The binder covers a patch of β-strands and neighbouring loops on an Ig-like domain-containing protein from Neoptera, the winged insects that can fold their wings. The binder is a nanobody, and the target sequence may be just one domain of a larger protein. Every structure and binding effect described here comes from computation, not from measurement.

Target: MDFLCFRVTDPPEITLKPKSQQVLNGSVVAFYCAARGDPNPSLYWRKNGKRVSENASRYKLMNFTQPGISLLKIEPVRLQRDNATYECIAENGVGDPVSVEATLTVIEGKSLA

Starting nanobody: EVQLVESGGGLVRAGGSLRLSCAASLRAPNLLIKKMGWFRQDPGKEREFVAAIDWVAGSTSYPDSVKGRFTISKDNARNAVYLQMNNLKPEDTAVYYCAVDVVDFEVGEEYRYWGQGTQVTVSS

Co-folded model of the target and the binder:
Amino acid sequence: MDFLCFRVTDPPEITLKPKSQQVLNGSVVAFYCAARGDPNPSLYWRKNGKRVSENASRYKLMNFTQPGISLLKIEPVRLQRDNATYECIAENGVGDPVSVEATLTVIEGKSLA
Amino acid sequence: EVQLVESGGGLVRAGGSLRLSCAASLRAPNLLIKKMGWFRQDPGKEREFVAAIDWVAGSTSYPDSVKGRFTISKDNARNAVYLQMNNLKPEDTAVYYCAVDVVDFEVGEEYRYWGQGTQVTVSS
Repeated sequence: MDFLCFRVTDPPEITLKPKSQQVLNGSVVAFYCAARGDPNPSLYWRKNGKRVSENASRYKLMNFTQPGISLLKIEPVRLQRDNATYECIAENGVGDPVSVEATLTVIEGKSLA
Repeated sequence: EVQLVESGGGLVRAGGSLRLSCAASLRAPNLLIKKMGWFRQDPGKEREFVAAIDWVAGSTSYPDSVKGRFTISKDNARNAVYLQMNNLKPEDTAVYYCAVDVVDFEVGEEYRYWGQGTQVTVSS
């Protein structure tokens, strides 16, 4: 193994945390997360411990040209179904993955008939 | 790398209305708007939050002092926000500032970019 030049690595660190929210049924919600590290971390989301799929109905993972940023959009949120803990996980193979949680509480709004 | 241009301030009688505008110019390709907002400040006093709108979700936020009277809206195509101020009171007199919160890697201040301010004066 050649050590004439060491590559600098840094484990992931979350720099932008998603915020817990309470919203009306039928609203649009966005959770933002960002992390730094070397190599640039990969980010993904869990809902109540289960990984959120790119193909999940009403859930959109928005991609950015800047690495280490992820957005989870829920459009629209549904009473009960979307009441959950949402977790952003950042990993880059250096040290342990890091994570942060935010809760979503969907409440019933008054409707006019 | 964000320039904010405010307009629409002026002198108005109590009970009147004004509409403030703020256009954002994004110079860096990796800067993404998270939210835009309005703040106001009297000389010698602390800056007061007035309104904010999330750029993706469109949700709005107001303090009790302006709720029901002020409305923030956005135009994503123009990177602009507007503040409709109705039923204005003399205590609404202040310099109004537009501010932008961006998504980036660094742990830092919620609103990093600010406009020059526009004066709103409400006379009795």

Residues are numbered sequentially along each chain, not by an antibody scheme. Mutations always refer to the binder, and each variant is made from the running best and compared with it.

## V103H

In CDR3, V103 rests against the target's Y32 and I69. What happens with V103H? Predicted binding is weaker, and the variant has no reliable placement on the target. A larger, more polar ring probably suits this hydrophobic spot poorly.

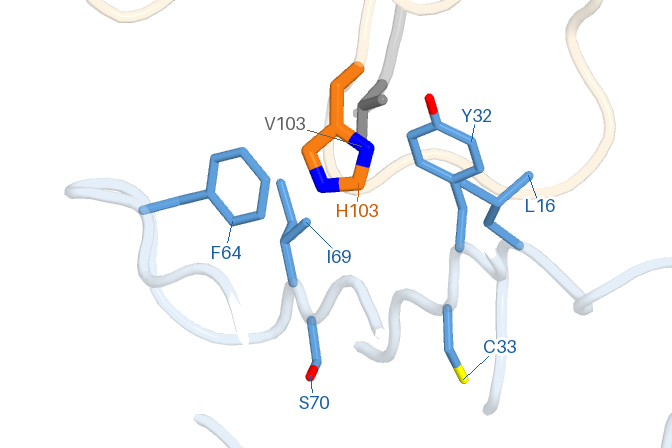
V103H, overlaid on the earlier pose near target Y32 and I69, with the old side chain gray, the new one orange and target residues blue. Only one of the repeated predictions is pictured each time, with dashes for its possible hydrogen bonds; the text follows the consensus of the predictions, so the two can differ.

## L32S/K34F/A57L

In CDR1, L32 touches target F64, and K34 lies against target Y32, near the like charge of target K19. In CDR2, A57 meets target V28 and V29. How does L32S/K34F/A57L fare? It underperforms in silico, with no trustworthy pose. Losing leucine's hydrophobic contact could be responsible, but the three mutations cannot be separated here.

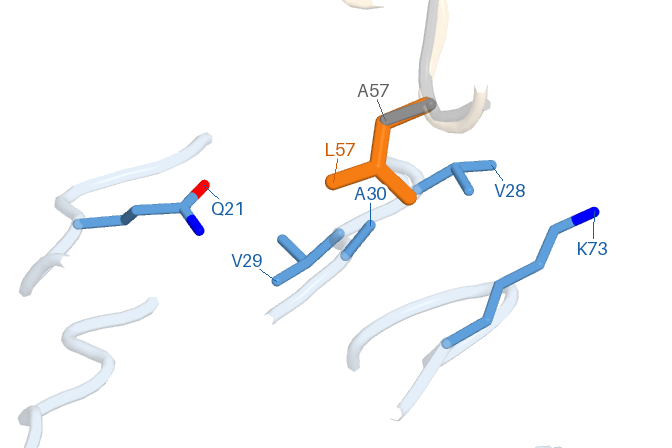
A57L, overlaid on the earlier pose near target V28, V29 and A30.

## L32V/D54E/E110D

Besides the L32 contact with target F64, the binder has a hydrogen bond from D54 in CDR2 to target Y32 and a salt bridge from E110 in CDR3 to target K19. What of the conservative set L32V/D54E/E110D? It is predicted to be harmful, and its pose is uncertain. Each mutation keeps the chemistry but alters the reach, which may matter for any of these contacts.

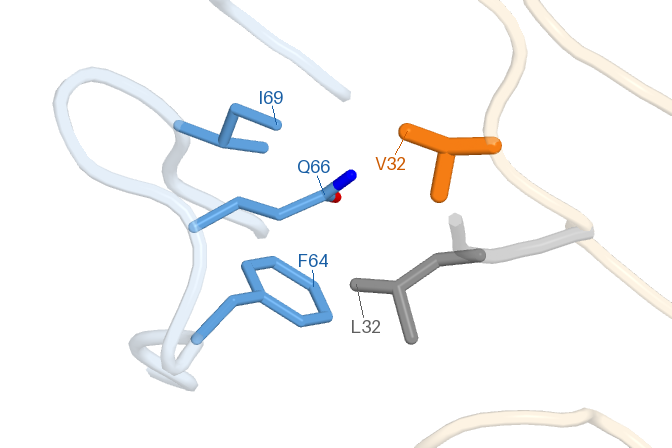
L32V with target F64, Q66 and I69.

## E106H

E106 in CDR3 only grazes target T15. What does E106H do? Predicted affinity is about the same. The histidine finds no lasting partner, and binder N30 stops leaning on target Q66. The glutamate seems to contribute little in this pose, and the starting design remains the running best.

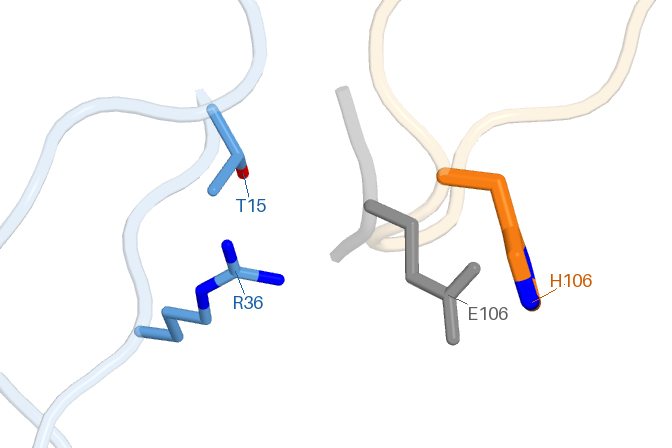
E106H with target T15 and R36.

## V107I

Next door, V107 sits against target T15. Does the extra carbon of V107I matter? It is predicted to be harmless, but brings no gain and is not kept. Isoleucine makes the same contact, so the added bulk apparently finds nothing more to cover.

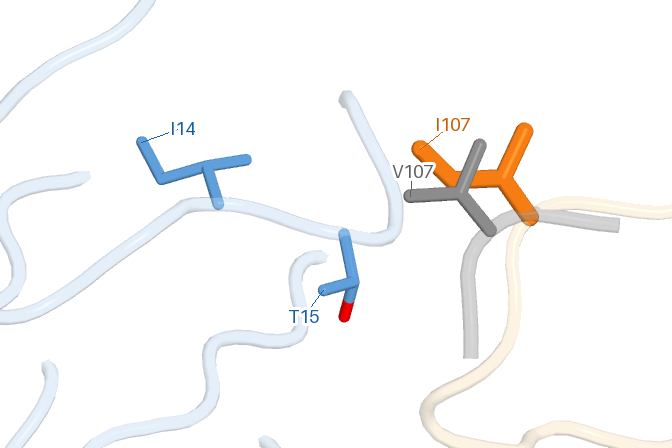
V107I with target I14 and T15.

## K35R

K35 in CDR1 is close to target K19, another positive charge. What follows from K35R? Predicted binding is essentially unchanged, and the mutation is left behind. Arginine has no steady contact with the target, while binder F105 picks up target A35. The nearby like charge was perhaps never very costly.

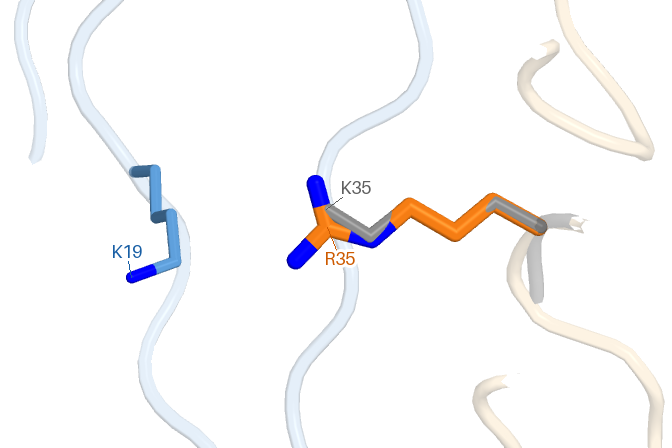
K35R with target K19.

## D101G/F105Q/G108A

In CDR3, F105 lies along target Q66, P67 and G68 and makes a backbone hydrogen bond to target T15, while D101 and G108 have no consistent contacts. What comes of D101G/F105Q/G108A? It outperforms in silico and becomes the running best.

Q105 keeps the bond to T15 and adds hydrogen bonds to target N40 and the backbone of target A35. G101 and A108 remain without steady partners. Elsewhere, binder D54 settles against target Y32, K34 is no longer near target K19, and N30 loses target Q66. An amide can satisfy polar groups that a phenyl ring cannot, which makes Q105 a plausible contributor, though no variant isolates it.

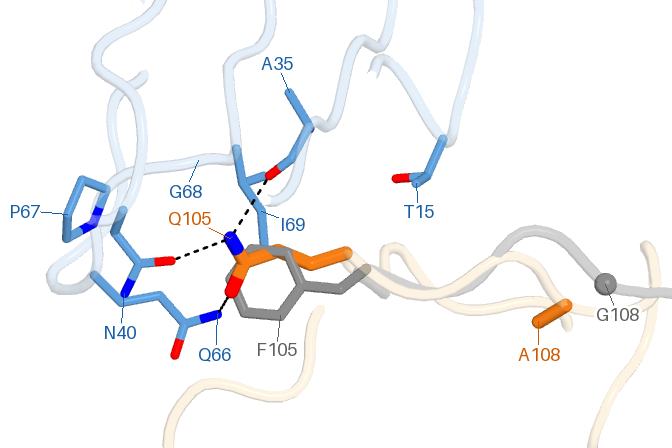
F105Q and G108A with target T15, A35, N40 and the Q66–G68 loop.

## K34D

Binder K34 now lies against target L16 and Y32, with a backbone hydrogen bond to the latter. How does the charge reversal K34D fare? Predicted affinity is much lower, and no dependable pose emerges. Lysine's long hydrocarbon stem probably covers these residues, whereas aspartate is short and brings its charge close to a nonpolar surface.

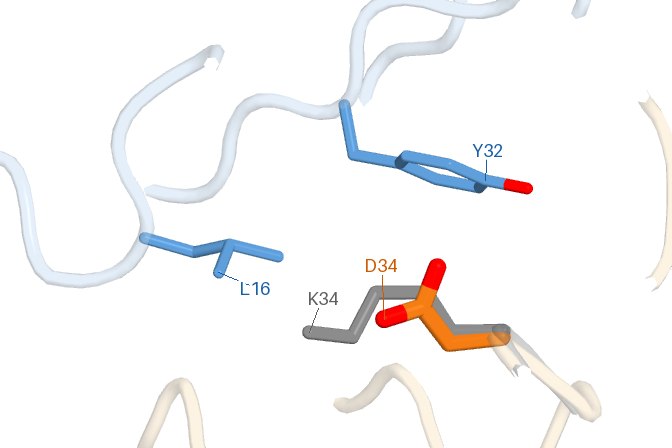
K34D, overlaid on the earlier pose near target L16 and Y32.

## N30M

N30 in CDR1 forms a hydrogen bond with target T65. What is the effect of N30M? It is predicted to be tolerated, without any advantage, and is not carried forward. Methionine holds no regular contact, and binder Q105 gains a hydrogen bond to the backbone of target P67. The T65 bond appears dispensable.

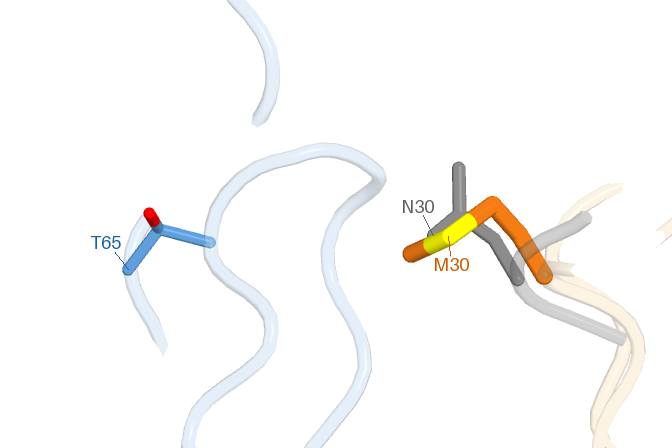
N30M with target T65.

## V107G

In the running best, V107 no longer makes steady contact with the target. What happens when V107G removes its side chain? Predicted binding is stronger, and this is the new running best.

G107 brushes target T15 and L16, and binder A108 comes to rest on L16. Meanwhile binder D54 loses its hydrogen bond and packing with target Y32, and V56 loses that ring too. Glycine's small size and flexibility may let CDR3 settle closer to the strand.

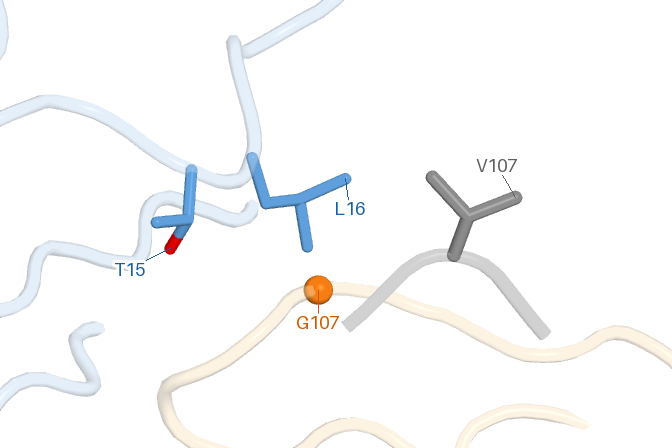
V107G near target T15 and L16, with the old binder overlaid on the new pose.

## G107Y

G107 has only that light contact with target T15 and L16. What does an aromatic ring, G107Y, do there? It is predicted to be damaging. Tyrosine finds no stable partner, and A108 leaves target L16. The binder's D54 hydrogen bond and V56 contact with target Y32 return, as does K34's proximity to target K19. This partial reversal supports the idea that a bulky side chain at 107 holds the loop away.

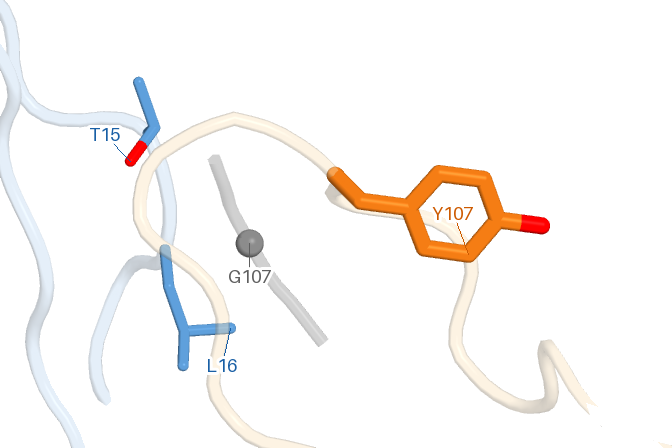
G107Y with target T15 and L16.

## K34W/D54Q/D104I

Binder K34 rests on target Y32, D54 just reaches the same ring, and D104 in CDR3 skims target A34 and I69. Where does K34W/D54Q/D104I lead? Predicted affinity hardly moves, so the running best stands.

W34 keeps the Y32 contact, Q54 has no steady partner, and I104 touches as lightly as aspartate did. Binder V103 gains target Y32, while E106 loses a salt bridge with target R36. Position 34 may need nonpolar surface more than positive charge, although opposing effects could be cancelling.

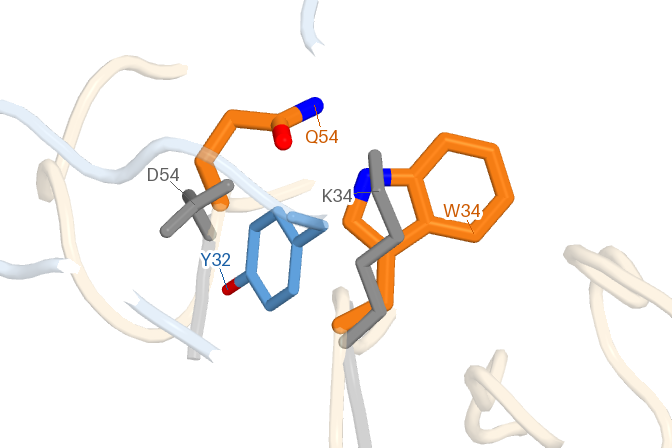
K34W and D54Q with target Y32.

## V103S

Binder V103 now nestles against target L16 and I69. What about a small polar residue, V103S? Predicted binding is far weaker, and the binder cannot be placed with confidence. Serine probably leaves these hydrophobic side chains poorly covered.

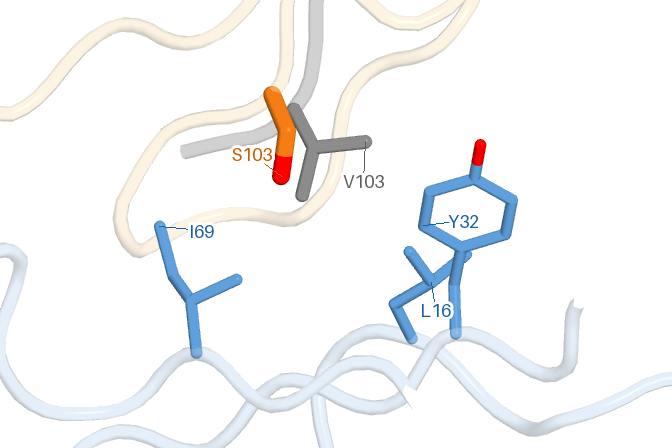
V103S, overlaid on the earlier pose near target L16, Y32 and I69.

## V103L

And if the residue against target L16 and I69 stays hydrophobic, with V103L? This variant underperforms by a wide margin in silico, again without a credible pose. Together with histidine and serine, leucine suggests that the site needs valine's compact, β-branched shape as well as its nonpolar character.

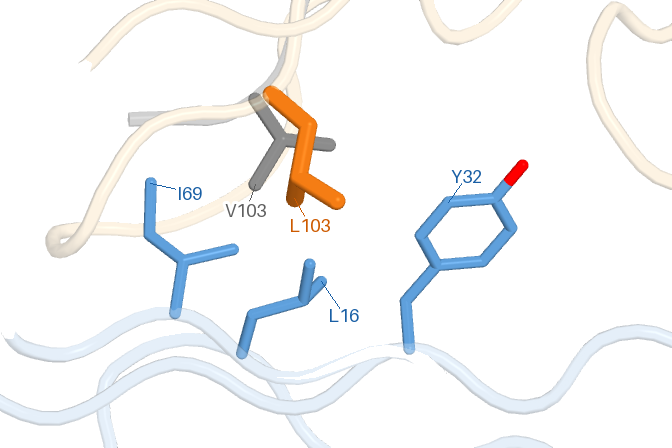
V103L, overlaid on the earlier pose near target L16, Y32 and I69.

## A57L

Binder A57 touches target V28. What does A57L do on its own? It is predicted to be harmless, with no benefit, and is not retained. Leucine reaches target V28 and V29, and binder V103 gains target Y32, but V56 loses target A30 and Q105 loses packing with target A35 and R36. The trade seems even. It also hints that the CDR1 mutations caused the predicted loss with L32S/K34F/A57L, though the background differs.

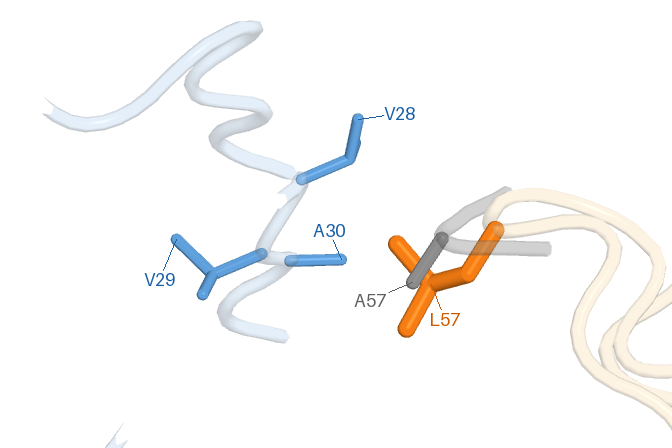
A57L with target V28, V29 and A30.

## D104T

D104 makes only glancing contact with target A34 and I69. How does D104T fare? It is predicted to be advantageous and becomes the running best. Threonine touches the same residues just as lightly, so the contacts do not explain the gain. Removing a charge beside nonpolar residues may help, although isoleucine here, accompanied by two other mutations, brought no net gain.

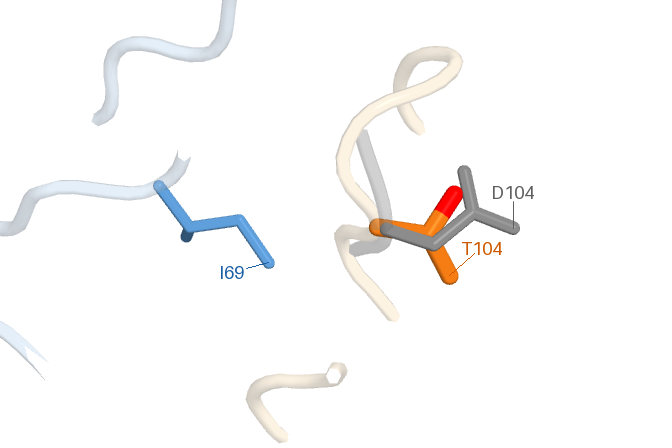
D104T with target I69.

## The resulting design

The best design overall carries D101G/D104T/F105Q/V107G/G108A, all in CDR3. Its predicted binding is far stronger than that of the starting nanobody, and its modelled interface is moderately confident.

Final nanobody: EVQLVESGGGLVRAGGSLRLSCAASLRAPNLLIKKMGWFRQDPGKEREFVAAIDWVAGSTSYPDSVKGRFTISKDNARNAVYLQMNNLKPEDTAVYYCAVGVVTQEGAEEYRYWGQGTQVTVSS

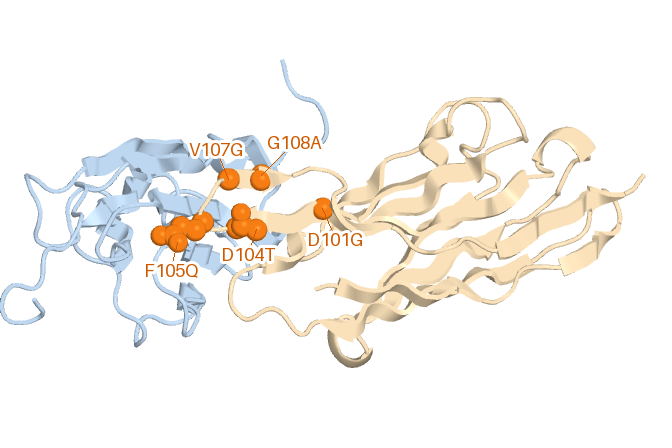
The whole final complex, with the target pale blue, the binder pale orange and the side chains that differ from the start as orange spheres.

## What this target wants

The predictions favor close nonpolar cover of target L16, Y32, F64 and I69. Binder V103 meets L16 and Y32, and valine is preferred there over every replacement tried. Position 34 seems to need a long or broad side chain against Y32. L32 spans Y32, F64 and I69 and looks worth keeping, though it was never changed alone. V56 extends the interface to target A30 and K73.

Along the rest of CDR3, the predictions favor threonine at 104, glutamine at 105 to hydrogen-bond with target T15, A35 and N40, and glycine at 107 beside an alanine at 108 that rests on L16. The support for Q105, A108 and G101 is shared, since they arrived together. E106 pairs with target R36, while binder positions 30, 35 and 57 appear more forgiving.

The changes to avoid, by these predictions, are a larger or polar residue at 103, aspartate at 34 and a bulky side chain at 107.